Editing a minibinder against a bacterial DUF4178 protein

The target is a DUF4178 domain-containing protein from bacteria.

Target sequence: MTAFMQSYQSFTKKELVAIVHSIPLGRESGGMMMELKLVKNGRIESAQEFMIKGDQWSIEGDILKWKDWLNFLGLHTMYNLSRVRGRYVDTQEEIQNTPTVYSLVDKEKDPVWRWLHKYGHKLPFITAVYGNTVFTYPSEEKTYEIYVTTSGFMLQVEEK

Starting binder: DEVYVKYDGDLYLFERDKTYPPEDDGAVYRVINLNDPASLTNQNSYFIEPKDLDEEYLKKLLAQ

This is the structural model for those sequences.
Amino acid sequence: MTAFMQSYQSFTKKELVAIVHSIPLGRESGGMMMELKLVKNGRIESAQEFMIKGDQWSIEGDILKWKDWLNFLGLHTMYNLSRVRGRYVDTQEEIQNTPTVYSLVDKEKDPVWRWLHKYGHKLPFITAVYGNTVFTYPSEEKTYEIYVTTSGFMLQVEEK
Amino acid sequence: DEVYVKYDGDLYLFERDKTYPPEDDGAVYRVINLNDPASLTNQNSYFIEPKDLDEEYLKKLLAQ
Repeated sequence: MTAFMQSYQSFTKKELVAIVHSIPLGRESGGMMMELKLVKNGRIESAQEFMIKGDQWSIEGDILKWKDWLNFLGLHTMYNLSRVRGRYVDTQEEIQNTPTVYSLVDKEKDPVWRWLHKYGHKLPFITAVYGNTVFTYPSEEKTYEIYVTTSGFMLQVEEK
Repeated sequence: DEVYVKYDGDLYLFERDKTYPPEDDGAVYRVINLNDPASLTNQNSYFIEPKDLDEEYLKKLLAQ
């Protein structure tokens, strides 16, 4: 029972990849200030601040989903965090405004992910390669955690 | 470009992401489940060739 439960938990385990805290600045000031901490191996690898126009912040990334039997054997989801951008909830504002976009990725690695997005699904050990974006409203009182799982990125409120 | 697809009782919208320029062989599309509030904080996107903008292929993407 215990060994089976441990194997099941390992199959569904999540990994923390980013921490976000953001402060609304009002629309006349440019939207929000967003602090993004990138996490690797349980440690904060970098911290950056972005001025973002819009109603919501968003973080875009790339996901490579392995075939189920590879996930069962313990292969971790391959991922990349690629862009930070602003979002407008109102469609007219989204159309009319120039989005704030910041790159998070080294351009040398970008061709690999572009190739994977076009052709990766043809490889026998890959289920899918796709983009995945998480987003929400800024809040001084909340800090958000972003995890990667076998199903992609997951946004959670940090417990205080 | 907007394409609506009904899958597994839900209505999905595939919408071209204009922050990515189109390439000769396709474009990036965002996927929104119009019946699932969880899509309000999370969205998938796919690079889709023009020949694949059809209901059967798009349903295969949703089934993954």

All structures and binding effects here are computational predictions, and none has been measured.

The first trial is Tyr46→Phe, on the binder's fourth strand, where the tyrosine rests against the target's Tyr130. The edit makes for an essentially unchanged predicted binder. Phenylalanine keeps the contact, suggesting the hydroxyl is dispensable. The starting design remains the parent sequence, the best so far and the base for further edits.

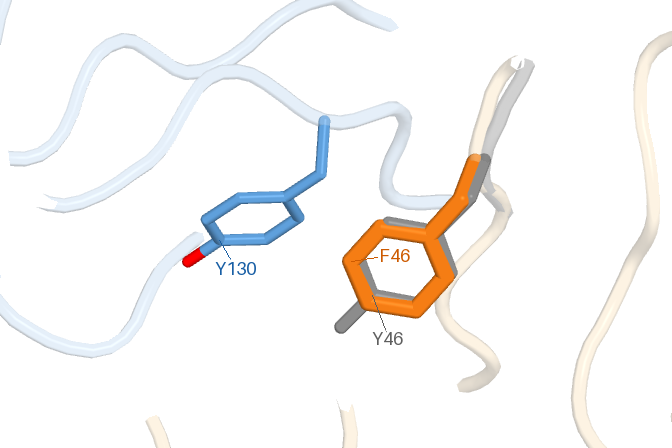
Tyr46→Phe beside target Tyr130, with the old side chain gray, the new one orange and target residues blue. Dashes in these pictures mark polar contacts in a single prediction; some don't hold up in repeat predictions, and the text doesn't count them.

Next come Glu23→Phe and Ser39→Glu. The loop glutamate forms a salt bridge with the target's Lys118, while the helical serine has no steady contact. This variant is predicted to bind more loosely and is dropped. Phe23 lies against target Arg114 and Lys118, perhaps a poor exchange for a charge pair, though Glu39, still without a partner, could also matter.

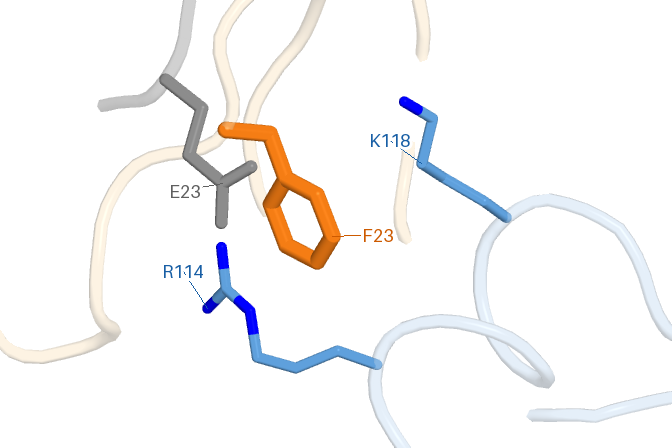
Glu23→Phe with target Arg114 and Lys118.

The third trial pairs Asp17→Ser with Leu40→Val. Loop residue Asp17 bridges to the target's Arg85 but sits near its like-charged Glu60; helical Leu40 grazes target Phe135. The pair appears highly detrimental to predicted binding and is discarded. No reliable complex emerges, and either edit could be responsible.

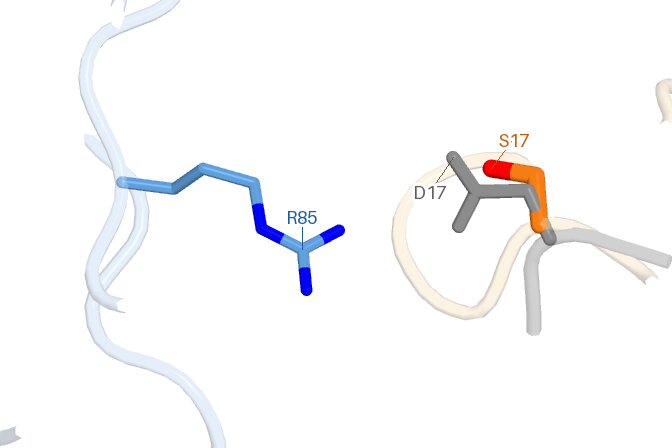
Asp17→Ser, overlaid on the parent pose, with target Arg85.

Arg30→Glu reverses a charge on the third strand, close to the target's Arg85 and Arg87. The binder's modelled hold on the target is stronger. Glu30 forms a salt bridge with Arg87, so repulsion has probably become attraction. This variant becomes the parent sequence.

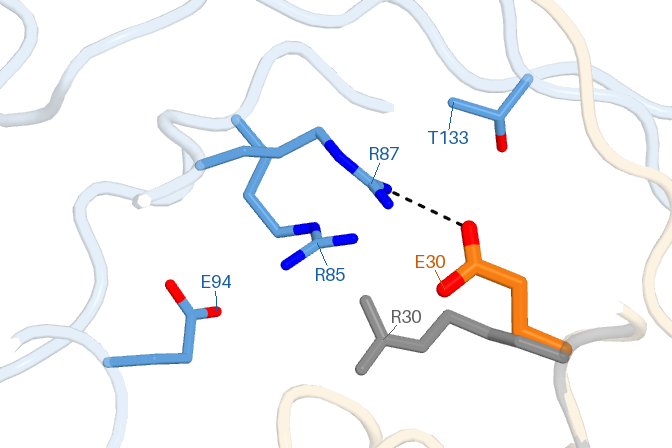
Arg30→Glu with target Arg85, Arg87, Glu94 and Thr133.

Glu30→Met and Gln43→Glu follow. Besides Glu30's salt bridge, the target's Arg87 has a hydrogen bond with Gln43, a fourth-strand residue that also contacts target Asn132, Thr133 and Phe135. Predicted engagement likely fades, and neither edit stays. Glu43 now bridges to Arg87, while Met30 finds no steady partner, hinting that the negative charge serves better at position 30.

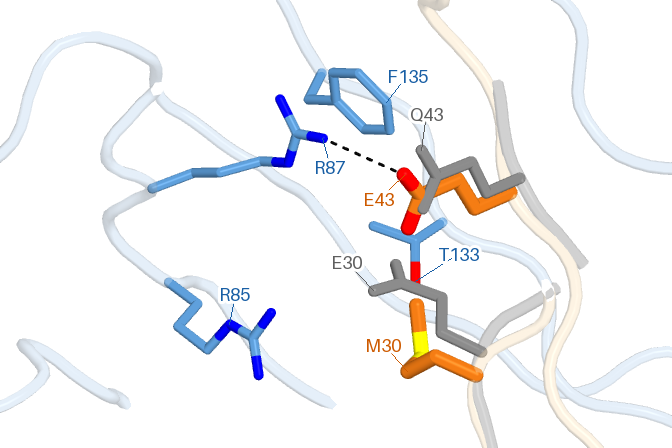
Gln43→Glu and Glu30→Met with target Arg85, Arg87, Thr133 and Phe135.

Thr41→Trp alters a helical residue whose backbone hydrogen-bonds to that of the target's Phe135. If it goes ahead, the parent sequence is expected to be by far the better binder, so threonine stays. The variant has no convincing docked structure, possibly because the side chain influences how the backbones meet.

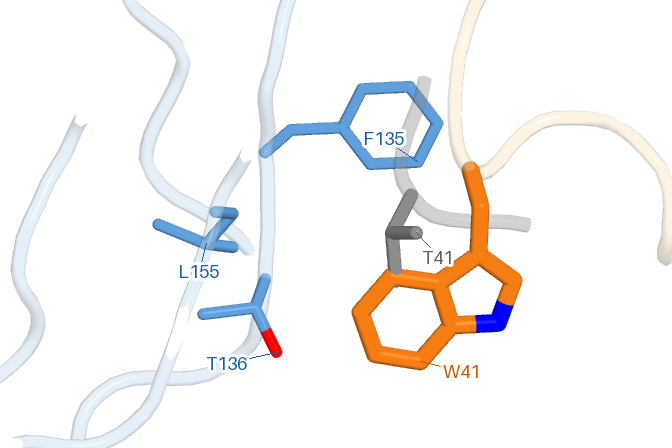
Thr41→Trp with target Phe135, Thr136 and Leu155.

Tyr46→Phe returns, now alongside Glu30, with the tyrosine still against the target's Tyr130. Once more it makes for a similar predicted binder. The ring contact survives, which probably explains the tie, and the parent sequence keeps tyrosine.

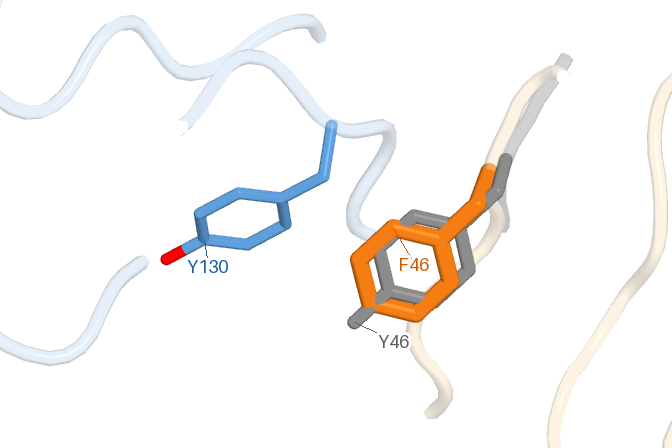
Tyr46→Phe beside target Tyr130.

The next trial combines Asp25→Glu and Leu40→His. The loop aspartate pairs with the target's Lys118, and the leucine brushes target Gln56 and Phe135. The computed result is looser binding, so both are set aside. Glu25 retains the salt bridge and His40 still skims Phe135. Binder Glu30 gains a bridge to target Arg85 while binder Thr19 loses its packing there, leaving no clear explanation.

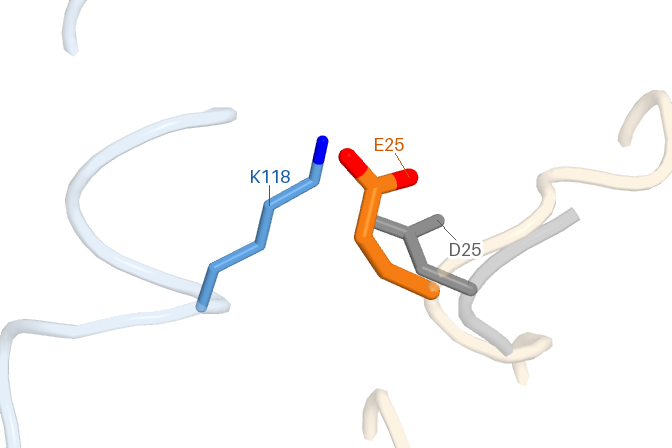
Asp25→Glu with target Lys118.

Asp24→Pro, Gln43→His and Ile48→Val arrive together. Only Gln43 has steady contacts, with the target's Arg87 and its stretch of Asn132, Thr133 and Phe135. The trio appears beneficial to predicted binding and enters the parent sequence. His43 keeps those contacts except the Arg87 hydrogen bond, and the other two make none. Proline might stiffen its loop, but the contacts do not explain the gain or single out an edit.

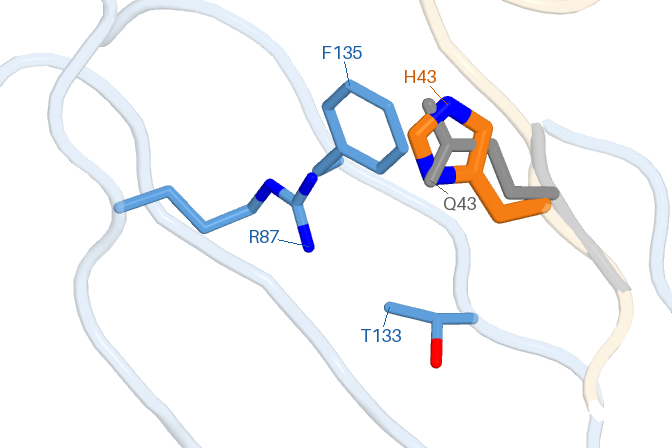
Gln43→His with target Arg87, Thr133 and Phe135.

Gln64→Arg changes the binder's last residue, which leans on the target's Ala128. The predicted hold is about the same, and glutamine stays. Arg64 adds packing against target His121 and a backbone hydrogen bond to target Lys65. Binder Asp17 meanwhile loses its bridge to target Arg85, so gains and losses may cancel.

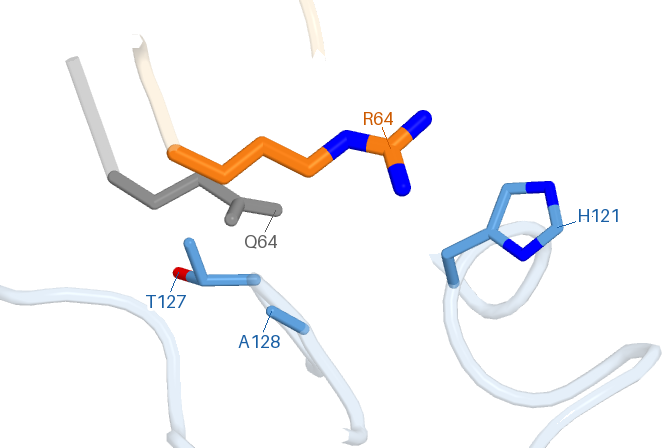
Gln64→Arg with target His121, Thr127 and Ala128.

Next are Asn35→Asp, in a loop without steady target contact, and His43→Tyr, where histidine bonds through its backbone to the target's Asn132 and Thr133 and rests on its Phe135. Predicted engagement likely fades sharply, and both are rejected. No dependable binding mode remains. Tyrosine may be too large here, though the added charge at position 35 cannot be excluded.

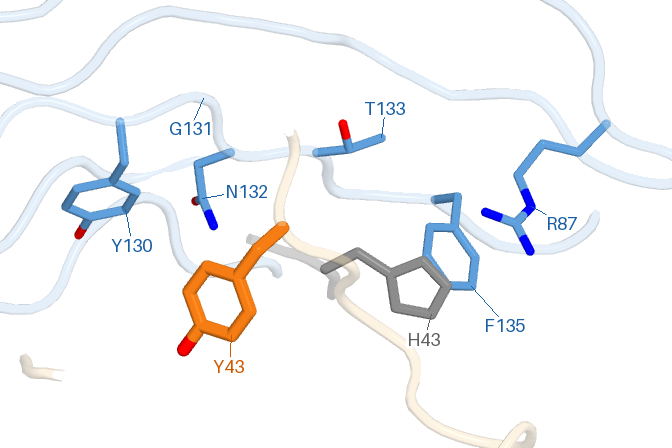
His43→Tyr with target Arg87, Asn132, Thr133 and Phe135.

Thr41→Trp, Asn42→Tyr and His43→Asp rewrite adjacent residues lying along the target's strand from Asn132 to Phe135. Asn42 hydrogen-bonds to target Asn132 and the backbone of target Phe153. With these edits, the parent sequence is predicted to remain much the better binder and is retained. The model cannot place the variant confidently. Trp41 did that alone earlier, so little can be inferred about the other two.

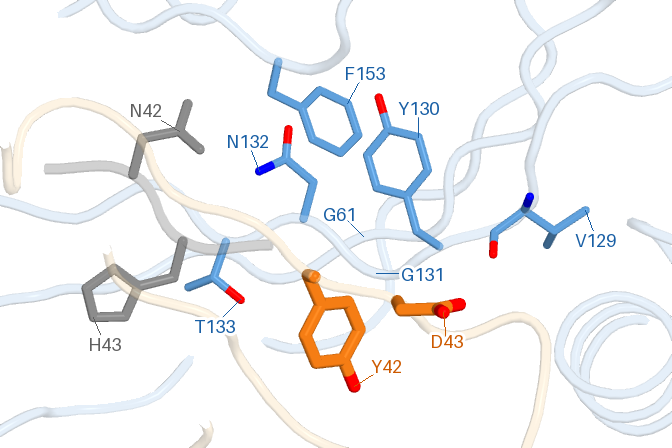
His43→Asp and Asn42→Tyr, overlaid on the parent pose, with target residues including Asn132, Thr133 and Phe153.

Lys18→Tyr and Glu49→Asp change loop residues that have no steady target contacts. Together they make for a better predicted binder and join the parent sequence. Neither new side chain finds a partner, but binder Thr19 and Gln64 gain backbone hydrogen bonds to target Arg83 and Lys65, respectively. The benefit may be indirect, and cannot be assigned to either edit.

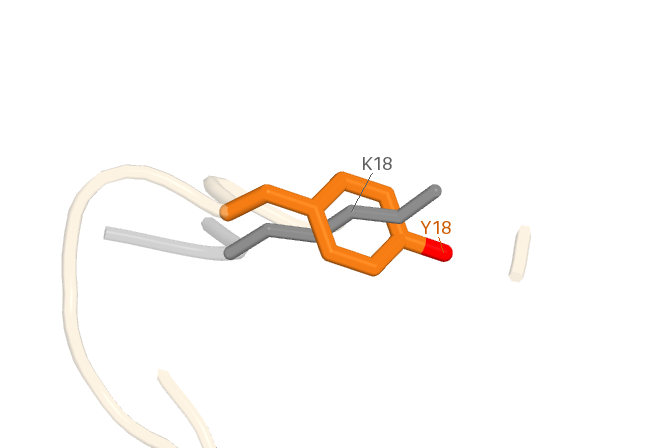
Lys18→Tyr, with no target residue close enough to draw.

Tyr20→Asp replaces a loop residue that hydrogen-bonds to the target's Glu60 and packs against its Arg83. The variant is predicted to bind less tightly, so tyrosine stays. Asp20 forms a salt bridge with Arg83, but the tyrosine's contacts disappear, and neighboring binder Thr19 loses its backbone bond to Arg83 and its packing on target Pro99. The ring and hydroxyl seem worth more than the charge pair.

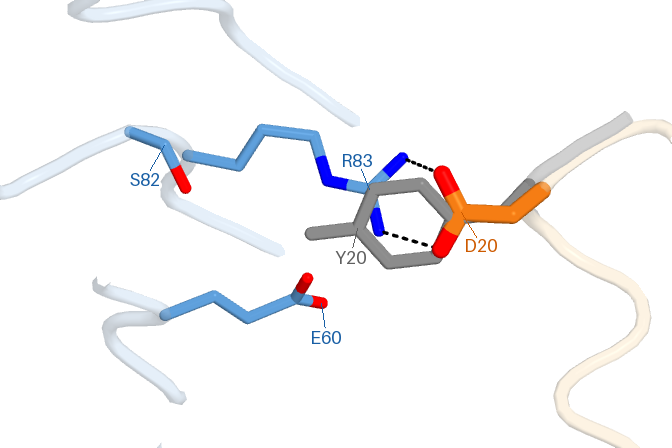
Tyr20→Asp with target Glu60, Ser82 and Arg83.

Asn42→His and His43→Asn swap neighbors. Asn42 bonds to the target's Asn132 and Phe153; His43 lines the same stretch from Asn132 to Phe135 and now also hydrogen-bonds to target Arg87. The swap appears very damaging to predicted binding and is discarded. No credible complex forms, suggesting that at least one position needs more than just a polar side chain.

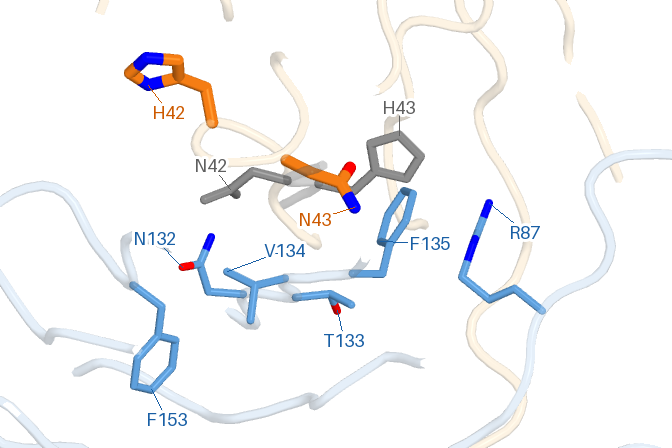
His43→Asn and Asn42→His with target residues including Arg87, Asn132, Phe135 and Phe153.

Thr41→Val replaces a hydroxyl with a methyl group at the residue whose backbone pairs with the target's Phe135. The modelled hold is far weaker, with no trustworthy pose, and threonine stays. Since similarly sized valine fares as poorly as tryptophan, bulk alone is not the explanation. The hydroxyl may support the local backbone shape, though the target contacts do not show this.

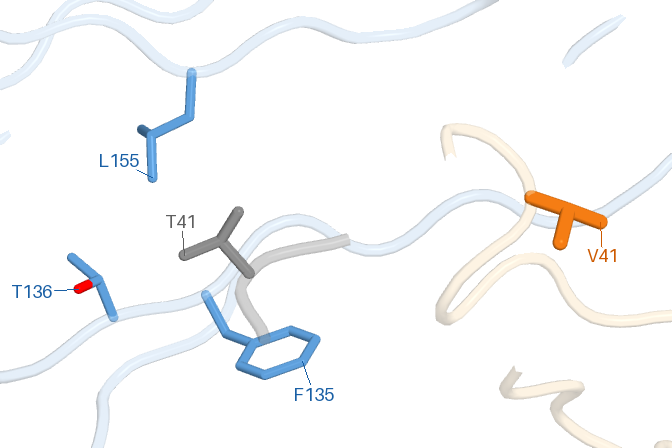
Thr41→Val, overlaid on the parent pose, with target Phe135, Thr136 and Leu155.

Leu40→Tyr changes the helical residue that lightly touches the target's Gln56 and Phe135. Predicted engagement likely falls steeply, so leucine is kept. The variant has no reliable placement, which such faint contacts hardly explain. Valine and histidine here also appeared in poorer variants, albeit with other edits, so leucine's shape may help position this part of the binder.

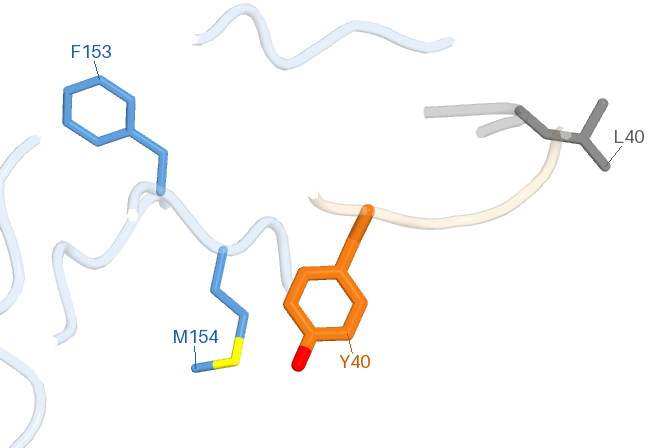
Leu40→Tyr, overlaid on the parent pose, with target Phe153 and Met154.

Thr19→Ser, His43→Gln and Ser45→Tyr come together. Thr19 hydrogen-bonds to the target's Arg83 and packs against its Arg85 and Pro99. His43 contacts target Arg87, Asn132, Thr133 and Phe135, while Ser45 pairs backbones with target Gly131. If these go ahead, the parent sequence is expected to bind far better than the variant, so it stands. Ser19 loses the packing and Gln43 the Arg87 bond, while Tyr45 adds contacts with target Gly61, Gly131 and Asn132. Binder Glu30 also nears the like-charged target Glu60. Lost packing or crowding could contribute, but no edit is isolated.

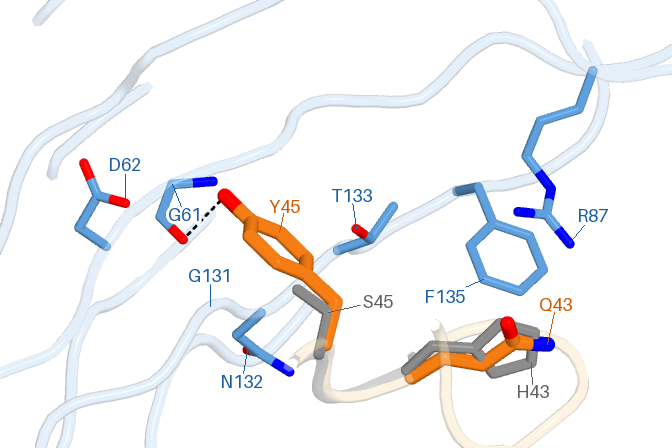
His43→Gln and Ser45→Tyr with target residues including Gly61, Arg87, Gly131 and Asn132.

The best design carries Lys18→Tyr, Asp24→Pro, Arg30→Glu, Gln43→His, Ile48→Val and Glu49→Asp. It is predicted to bind far better than the start, with a confidently modelled interface.

Final binder: DEVYVKYDGDLYLFERDYTYPPEPDGAVYEVINLNDPASLTNHNSYFVDPKDLDEEYLKKLLAQ

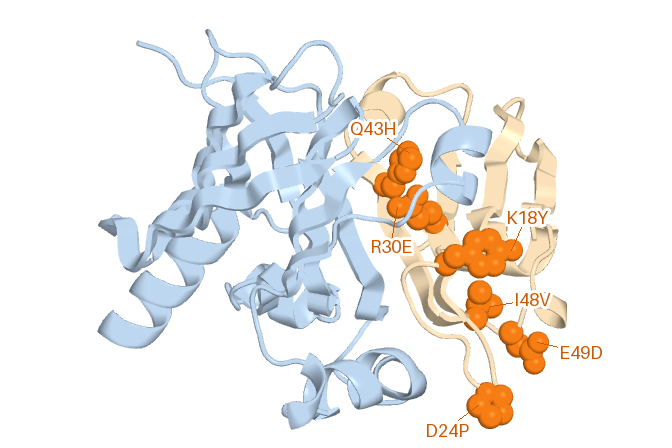
The final complex, with the target pale blue, the binder pale orange and side chains that differ from the start as orange spheres.

The predictions favor a binder whose residues 41 to 45 pair backbones with the target's strand from Gly131 to Phe135. Around that pairing they favor leucine at binder position 40, threonine at 41, asparagine at 42, histidine or glutamine at 43 and serine at 45, though the evidence for the last three comes from combined edits. Either tyrosine or phenylalanine at 46 suits the target's Tyr130.

The target's basic residues are best met by acidic ones: binder Glu30 for Arg87, Glu23 for Arg114 and Lys118, and Asp25 for Lys118. Around the target's Arg83, however, the models prefer the packing and hydrogen bonds of binder Thr19 and Tyr20. They argue against arginine at 30, trading the ring at 20 for a charge, replacing Thr41 with a hydrophobic residue, and adding bulky aromatics at positions 40 and 41.